Changing a nanobody against the sulfur reduction protein DsrE

The target is the bacterial sulfur reduction protein DsrE, numbered sequentially from its first residue: MAKKKILSVLSHTEYGNLEDSDIGLFASAFAPVAGSQVTILLAGDAVNYGVRGQEGTGIEIAGGKVQPGFLIETDIRSVQQANIPVYAFTEDLAERGIEASELVEGIETISRKEYGRFVDRFDTVWNW
The starting binder is a nanobody, numbered the same way: EVQLVESGGGLVQAGGSLRLSCVASGIGSNLNNAAWYRQPPGNERDWVATIFGHRTFYADSVKGRFTVSRDNAKNTLYLQMNSLEPEDTATYYCWDYATQIWGQGTLVTVSS

Folding the sequences together gives this model.
Amino acid sequence: MAKKKILSVLSHTEYGNLEDSDIGLFASAFAPVAGSQVTILLAGDAVNYGVRGQEGTGIEIAGGKVQPGFLIETDIRSVQQANIPVYAFTEDLAERGIEASELVEGIETISRKEYGRFVDRFDTVWNW
Amino acid sequence: EVQLVESGGGLVQAGGSLRLSCVASGIGSNLNNAAWYRQPPGNERDWVATIFGHRTFYADSVKGRFTVSRDNAKNTLYLQMNSLEPEDTATYYCWDYATQIWGQGTLVTVSS
């Protein structure tokens, strides 16, 4: 049986909460267990997830220690390590002044003009 | 060949604790991205907890009671289960995202 192909489109960022780094990103990572193949597409403000050196909210520990934030790029690298390809819209990167060379290695770019053909490769689209 | 072997299951009274282990061996299995699932008797396999890089995630039913962790030196994934309830009775499975391999499972029975 062919695996279900899911495109997970992330359009929003939620790095303001320690417990919720980004539910769309990590819900996407869980889909392969159900026999699905997931691809992630970063859109809008979520293209920032792909930029190296971005920091999320830190963890505060009782007893006086404050842990620094985590690097958002490690979330993307973990997703890639789970065999989930990551794409970003070229136009959305350009609107935010982000060069392709600033992205985590392995992130591919796609033009919004290509989205219709791109989406046709998938059985289901999730929007976050 | 990649193998995942779960252990640590058994019979425990409600309110008790258990620690499950999942040892990975073979090329490509590093448990950086791994999960625990459980299959209650007569039911489908349900997600329990995930370690994904430096992050951990939990099903609502186990938040605050279960903790997933990893020992990279031993290539071992752990599930610490506290305040166990009869509803936690299930066969617990380890899953490796990189290799997409399941372990054979370890049975946990929580008696009232």
């Amino acid at each position: 049986m062919a695996k279900k192909k899911i495109l997970s489109v992330l359009s929003h960022t939620e790095y303001g909460n320690l417990e919720d780094s980004d539910i769309g990103l990590f819900a996407s990572a869980f889909a392969p267990v159900a026999g699905s193949q997931v691809t992630i597409l970063l859109a809008g403000d979520a293209v920032n997830y792909g930029v190296r050196g971005q920091e999320g909210t830190g963890i505060e520990i009782a007893g006086g220690k404050v842990q620094p934030g985590f690097l958002i790029e490690t979330d993307i690298r973990s997703v890639q390590q789970a065999n989930i390809p990551v794409y970003a819209f070229t136009e959305d990167l350009a609107e935010r002044g982000i060069e392709a060379s600033e992205l985590v290695e392995g992130i591919e770019t796609i033009s919004r003009k290509e989205y219709g053909r791109f989406v046709d490769r998938f059985d289901t689209v999730w929007n976050w | 060949e990649v193998q995942l072997v779960e252990s640590g299951g058994g019979l425990v009274q409600a309110g008790g604790s258990l620690r499950l282990s999942c040892v990975a061996s073979g090329i490509g299995s590093n448990l950086n991205n791994a999960a625990w699932y459980r299959q209650p008797p007569g039911n489908e396999r349900d997600w329990v907890a995930t370690i994904f890089g430096h992050r951990t995630f939990y099903a609502d039913s186990v938040k605050g009671r279960f903790t997933v962790s990893r020992d990279n030196a031993k290539n071992t994934l752990y599930l610490q289960m506290n305040s166990l309830e009869p509803e936690d009775t299930a066969t617990y499975y380890c899953w490796d995202y990189a290799t997409q391999i399941w372990g054979q499972g370890t049975l946990v029975t929580v008696s009232s």
Structures and outcomes alike are computed, not measured: each shift in binding is a structure prediction model's judgement of that variant's interface.

What does p.Ala98Leu do in the CDR3 loop? In the starting design, the first parent, the backbone of binder Ala98 hydrogen-bonds to target Asn83, a loop residue.

The modelled interaction gets weaker, so Ala98 stays. Leu98 has no reliably predicted position. Its bulkier side chain may disturb a spot where the backbone does the work.

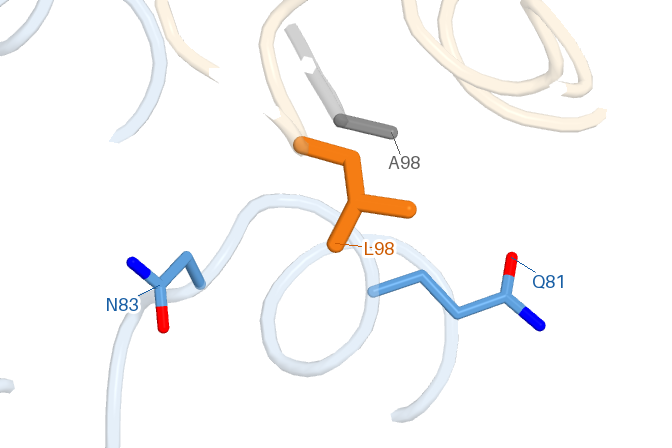
Close-up of p.Ala98Leu near target Gln81 and Asn83, with the old side chain in gray, the new one in orange and the target's residues in blue. In every panel, a dashed line is a polar contact in that particular model; the text follows the consensus of the predictions, so the two can differ.

The next step moves to CDR2, with p.Phe52Gln. In the parent, binder Phe52 packs against target Phe26, Ala29, Ser78, Val79 and Ala82, all on helices. Can glutamine take its place?

This variant ranks worse than the parent, which keeps Phe52. The model does not place Gln52 with confidence. A likely reason is polarity: glutamine swaps an aromatic ring for an amide in a mostly apolar pocket.

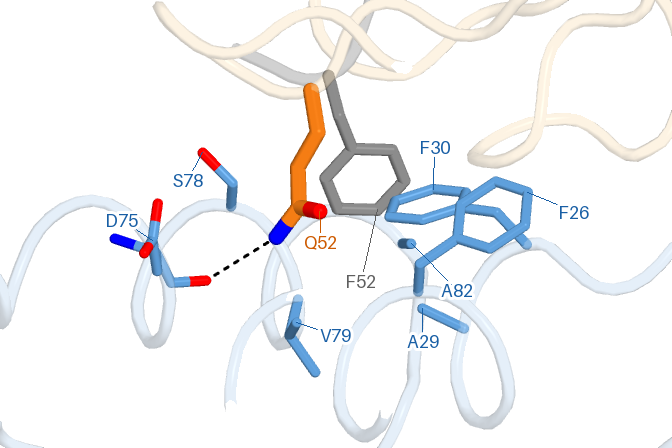
Close-up of p.Phe52Gln among target residues including Phe26, Ala29, Val79 and Ala82.

What if two other CDR2 residues change together, p.Gly53Pro and p.Phe57Tyr? Binder Gly53 only grazes target Ser78, while binder Phe57 packs against target Phe26 and Phe30.

The pair is expected to be a weaker binder, and the parent is unchanged. Neither new residue gets a dependable position. Proline stiffens a backbone and tyrosine adds a hydroxyl to the ring, but nothing here shows which change matters more.

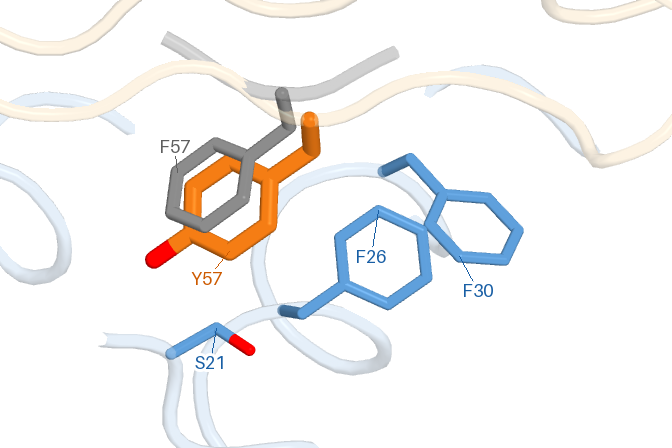
Close-up of p.Phe57Tyr beside target Ser21, Phe26 and Phe30.

Now one change falls in CDR2 and one in CDR3: p.Arg55Met and p.Tyr97Gly. Binder Arg55 packs against target Phe26 and Phe70 and forms a salt bridge with target Asp75. Binder Tyr97 packs against target Phe30, Val33 and Ala82. How does the double variant fare?

It scores below the parent, so both residues stay. The model is unsure where Met55 and Gly97 sit. Methionine has no charge to pair with Asp75, and glycine has no side chain to cover the apolar patch; either loss could contribute, and the step cannot divide the blame.

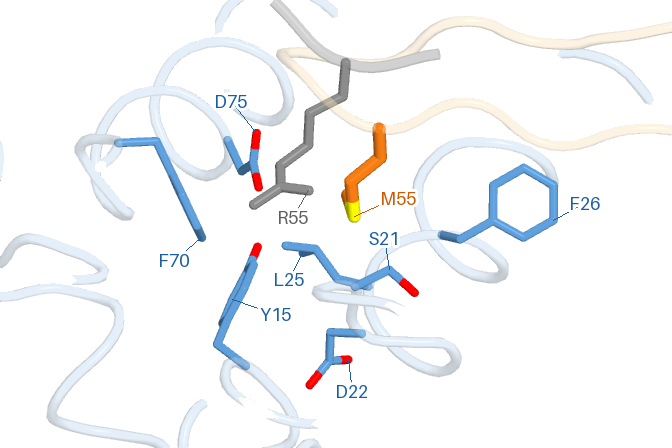
Close-up of p.Arg55Met near target residues including Phe26, Phe70 and Asp75.

Would three changes, p.Asn30Leu, p.Asn32His and p.Arg55Gln, suit the target? The first two lie in CDR1, where binder Asn30 has no steady contact and binder Asn32 lightly touches target Gln81. Arg55 is the CDR2 residue paired with target Asp75.

They are expected to reduce affinity, and the parent stands. None of the three new side chains is confidently placed. Glutamine is uncharged, so losing the salt bridge is a plausible cause, though the CDR1 changes cannot be cleared.

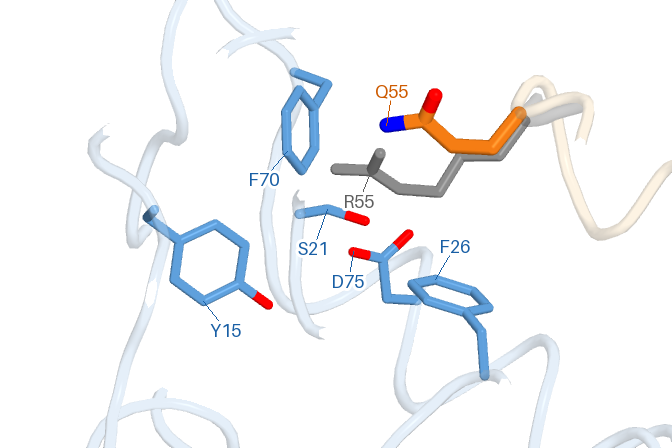
Close-up of p.Arg55Gln, laid onto the parent's pose, near target residues including Phe26, Phe70 and Asp75.

How much rests on the large ring of binder Trp95 in CDR3, which packs against target Val33? The test is p.Trp95Tyr.

The modelled interaction is about as strong as before, and the parent keeps Trp95. Tyr95 makes no steady contact with the target, which suggests that the tryptophan's packing adds little here.

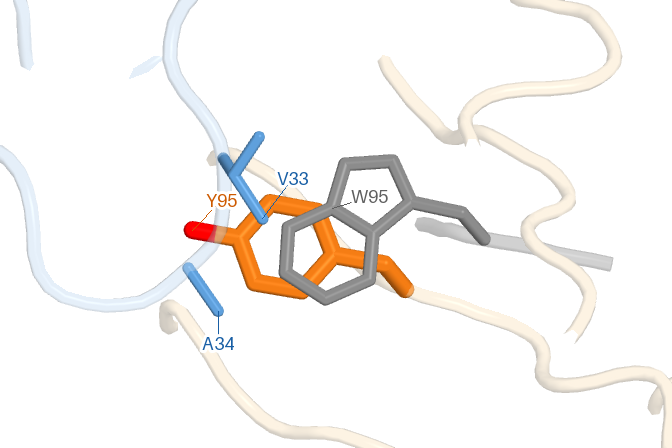
Close-up of p.Trp95Tyr beside target Val33 and Ala34.

The next step brings p.Phe52Gln back, now with p.Phe57His and p.Ala98Pro. In the parent, Phe52 fills the pocket around target Phe26 and Ala29, Phe57 packs against target Phe26 and Phe30, and the backbone of Ala98 bonds to target Asn83. What does the trio do?

It ranks worse, and none of it is carried forward. All three replacements lack a confident placement. Gln52 already weakens the prediction alone, so it probably contributes; the shares of His57 and Pro98 remain unknown.

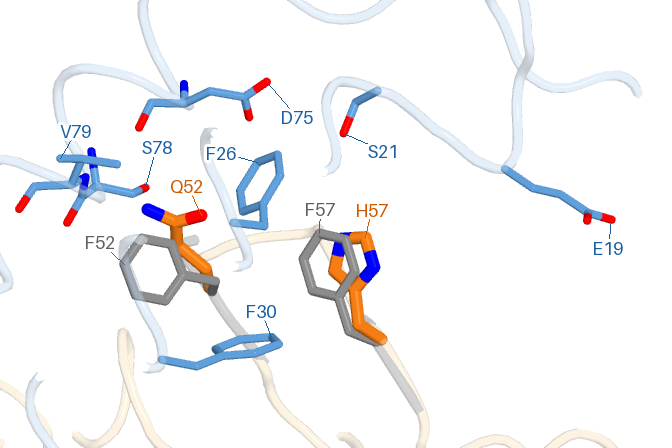
Close-up of p.Phe52Gln and p.Phe57His, laid onto the parent's pose, near target residues including Phe26, Phe30 and Ser78.

Binder Thr50, in CDR2, packs against target Phe30. Does p.Thr50Ala, which trims that side chain, matter?

Predicted binding barely moves, and the parent keeps Thr50. Ala50 is not placed reliably, so its contacts say little, but the threonine's extra atoms seem to matter little in this setting.

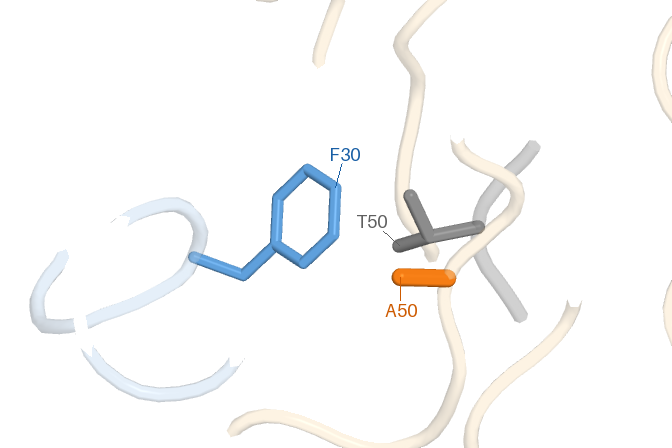
Close-up of p.Thr50Ala beside target Phe30.

What does the hydroxyl of binder Tyr97 contribute? p.Tyr97Phe removes it and keeps the ring, which in the parent packs against target Phe30, Val33 and Ala82.

The modelled interaction gets far stronger, and Phe97 joins the parent. The new ring packs against the same three target residues, and binder Phe52 now also packs against target Phe30. The likely reason is that a purely apolar ring suits this apolar patch better than one carrying a hydroxyl.

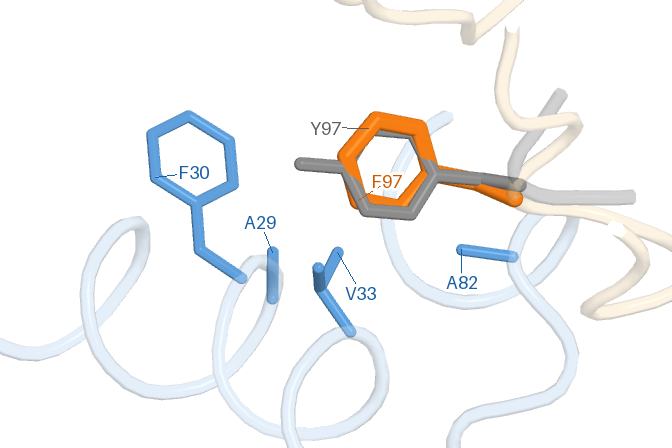
Close-up of p.Tyr97Phe among target Ala29, Phe30, Val33 and Ala82.

With Phe97 in place, what follows from p.Phe52Ile and p.His54Arg, both in CDR2? Phe52 now packs against target Phe26, Ala29, Phe30, Ser78, Val79 and Ala82, while binder His54 makes slight contact with target Phe70, Thr74 and Asp75.

The pair is expected to be a much weaker binder, so the parent keeps Phe52 and His54. Neither new side chain has a trustworthy pose. The contacts do not explain the size of the drop or assign it to one change.

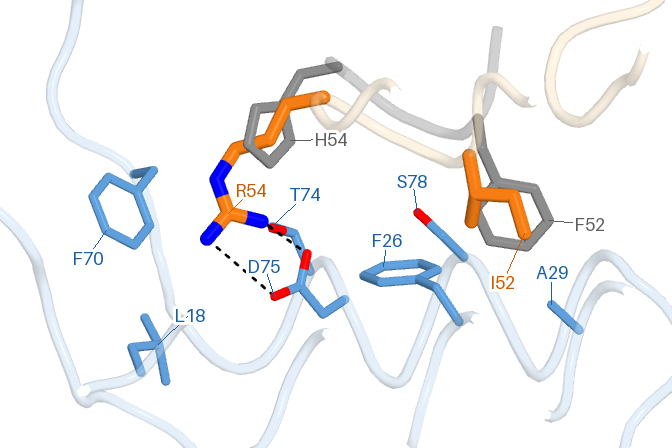
Close-up of p.Phe52Ile and p.His54Arg near target residues including Phe26, Ala29, Phe70 and Asp75.

Can three aromatic positions change at once, through p.Phe52Tyr, p.Phe57Val and p.Phe97Trp? Phe52 sits in its helical pocket, Phe57 packs against target Phe26 and Phe30, and Phe97 covers target Phe30, Val33 and Ala82.

This variant scores far below the parent, which stays as it is. The model settles on no clear position for any of the three. Each change alters size or polarity within one largely apolar surface, so the fit may suffer as a whole, but no single culprit can be named.

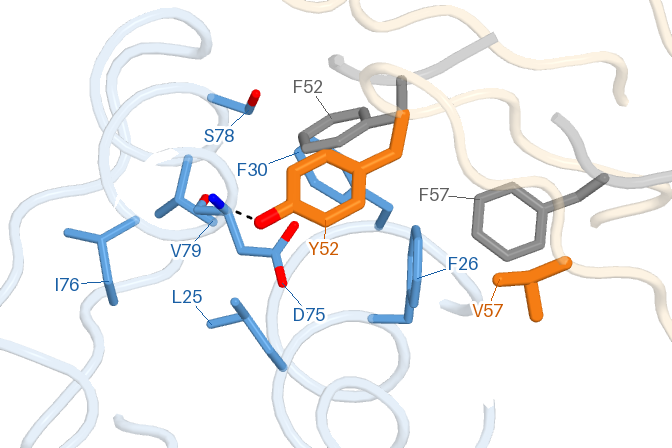
Close-up of p.Phe52Tyr and p.Phe57Val near target residues including Phe26, Phe30, Ser78 and Val79.

Two more CDR2 changes come together: p.Thr50Val and p.His54Arg. Thr50 packs against target Phe30, and His54 lightly touches target Phe70, Thr74 and Asp75. Where does this leave the prediction?

The pair is expected to enhance affinity, and both changes enter the parent. Val50 packs against target Phe30 and Val33, which fits its apolar character, while Arg54 only grazes target Leu71 and Thr74. Elsewhere, binder Asn32 gains a hydrogen bond to target Gln81, while binder Trp95 loses its packing on target Val33. The gain belongs to the pair, as neither change is tested alone.

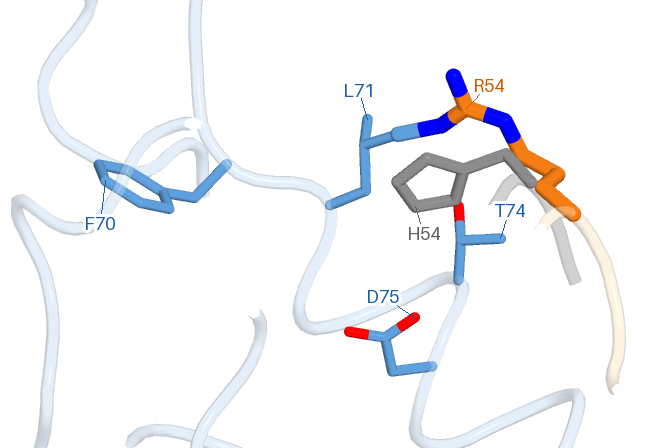
Close-up of p.His54Arg near target Phe70, Leu71, Thr74 and Asp75.

What about p.Asn33Gln in CDR1 together with p.Arg55Glu in CDR2? The side chain of binder Asn33 hydrogen-bonds to the backbone of target Ser78 and packs against target Ala82. Arg55 packs against target Ser21 and Phe26 and keeps its salt bridge with target Asp75.

Predicted binding falls sharply, and the parent holds. Neither Gln33 nor Glu55 is placed with confidence. Glutamate reverses the charge facing Asp75, so repulsion is a reasonable suspicion, though the longer side chain at position 33 may also play a part.

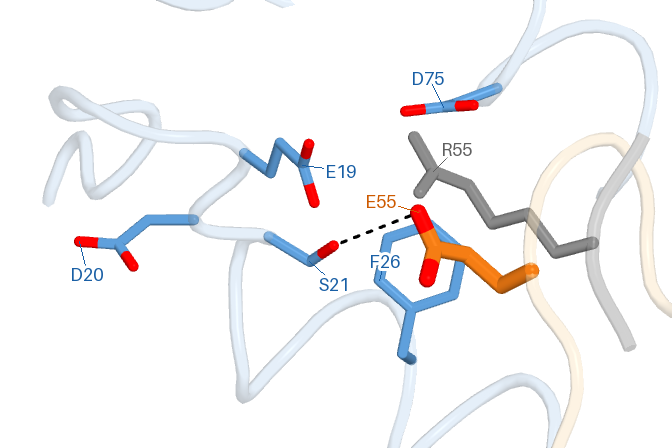
Close-up of p.Arg55Glu near target residues including Glu19, Ser21, Phe26 and Asp75.

Do larger side chains help in p.Asn33Leu, p.Gly53Tyr and p.Phe57Trp? In the parent, Asn33 holds the backbone of target Ser78, Gly53 just brushes that same residue, and Phe57 packs against target Phe26 and Phe30.

The variant ranks far worse, and nothing is carried forward. All three new residues are left without a firm pose. Leucine's side chain cannot hydrogen-bond as asparagine's does, which may be part of the cost, but the three effects cannot be separated.

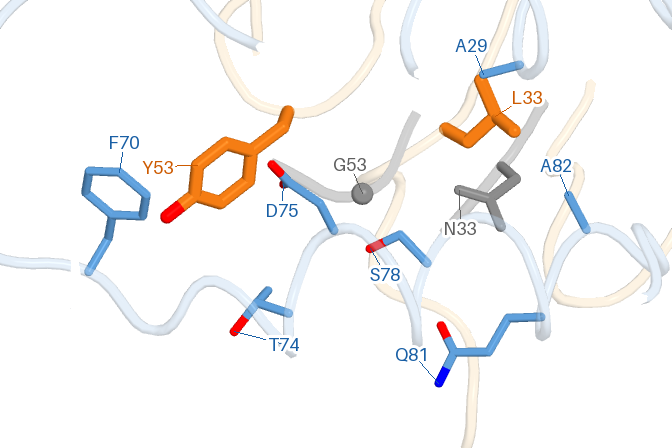
Close-up of p.Asn33Leu and p.Gly53Tyr near target residues including Ala29, Ser78, Gln81 and Ala82.

Next, p.Arg55Lys retains a positive charge, while p.Phe97Glu introduces a negative one. Arg55 bridges to target Asp75, and Phe97 packs against target Pro32, Val33 and Ala82. What is the combined effect?

The modelled interaction becomes much weaker, and the parent keeps both residues. Neither Lys55 nor Glu97 has a dependable position. A charged glutamate is a poor match for that apolar patch and probably hurts; whether lysine could serve at position 55 stays open.

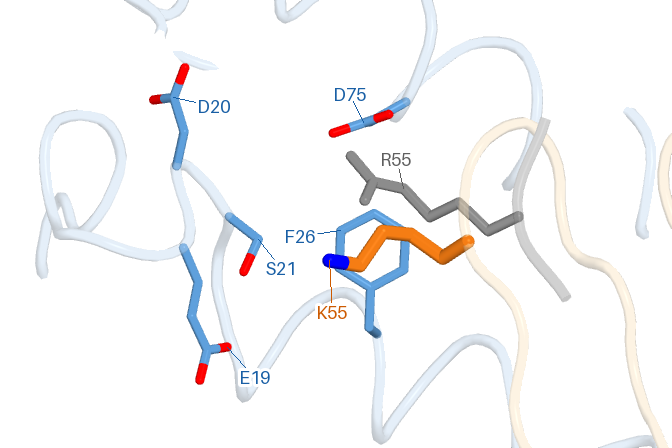
Close-up of p.Arg55Lys near target residues including Glu19, Asp20, Ser21 and Asp75.

Finally, what comes of p.Leu31Val in CDR1 with p.Phe52Ile and p.Phe57Asn in CDR2? Binder Leu31 has no steady contact. Phe52 packs against target Phe26, Ala29, Ser78, Val79 and Ala82, and Phe57 against target Phe26 and Phe30.

The trio scores above the parent, and all three changes are kept. Val31 still has no steady contact, Ile52 packs against target Phe26, Ala29 and Phe30, and Asn57 touches only target Phe30. Around them, binder Arg54 gains a hydrogen bond to the backbone of target Asp20, and Arg55 a salt bridge with target Glu19. These polar gains may offset the lost packing, but the contacts do not settle which change matters.

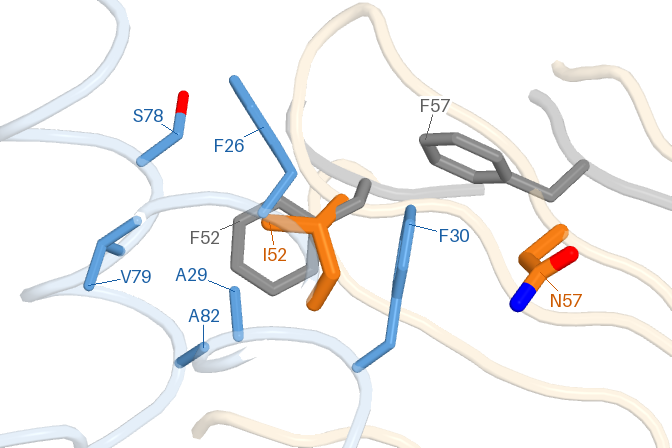
Close-up of p.Phe52Ile and p.Phe57Asn near target residues including Phe26, Ala29, Phe30 and Val79.

The last parent is the best design overall, predicted to bind far better than the start. It carries Val31, Val50, Ile52, Arg54, Asn57 and Phe97: EVQLVESGGGLVQAGGSLRLSCVASGIGSNVNNAAWYRQPPGNERDWVAVIIGRRTNYADSVKGRFTVSRDNAKNTLYLQMNSLEPEDTATYYCWDFATQIWGQGTLVTVSS

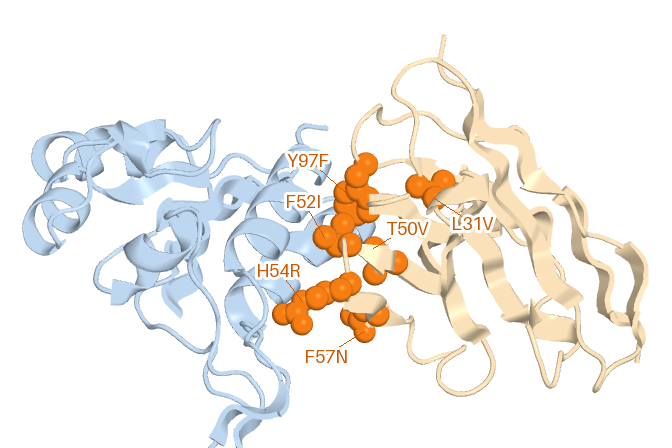
The whole final complex, with the target in pale blue, the binder in pale orange and the side chains that differ from the start as orange spheres.

What does this target want from a binder? The predictions favor an apolar surface against its helices, edged by positive charge. The clearest lesson is at binder position 97, where phenylalanine alone brings a large gain over tyrosine; glycine, tryptophan and glutamate all appear in weaker variants, though always with other changes. Position 52 also favors an apolar side chain: glutamine alone is worse, while isoleucine appears in both a much weaker and a stronger combination, so its value seems to depend on its neighbors. Valine at position 50 belongs to a successful pair, but alanine there changes little.

At position 55, arginine is the safe choice, facing the acidic target residues Glu19 and Asp75. Methionine, glutamine, glutamate and lysine all come with weaker predictions, but never alone. Arg54 ends with a salt bridge to target Asp75, yet it too has appeared in both weaker and stronger combinations. Asn33 is worth keeping for its hydrogen bond to the backbone of target Ser78, as both variants that replace it do much worse, again with other changes present.

At position 98, small alanine is favored, since leucine alone weakens the prediction. Position 95 is more tolerant, and position 57 is unresolved: asparagine sits in the best design, while tyrosine, histidine, valine and tryptophan occur only in weaker combinations. The predictions advise against putting polar or charged groups into the apolar patch, or giving up the positive charge beside the target's acidic residues.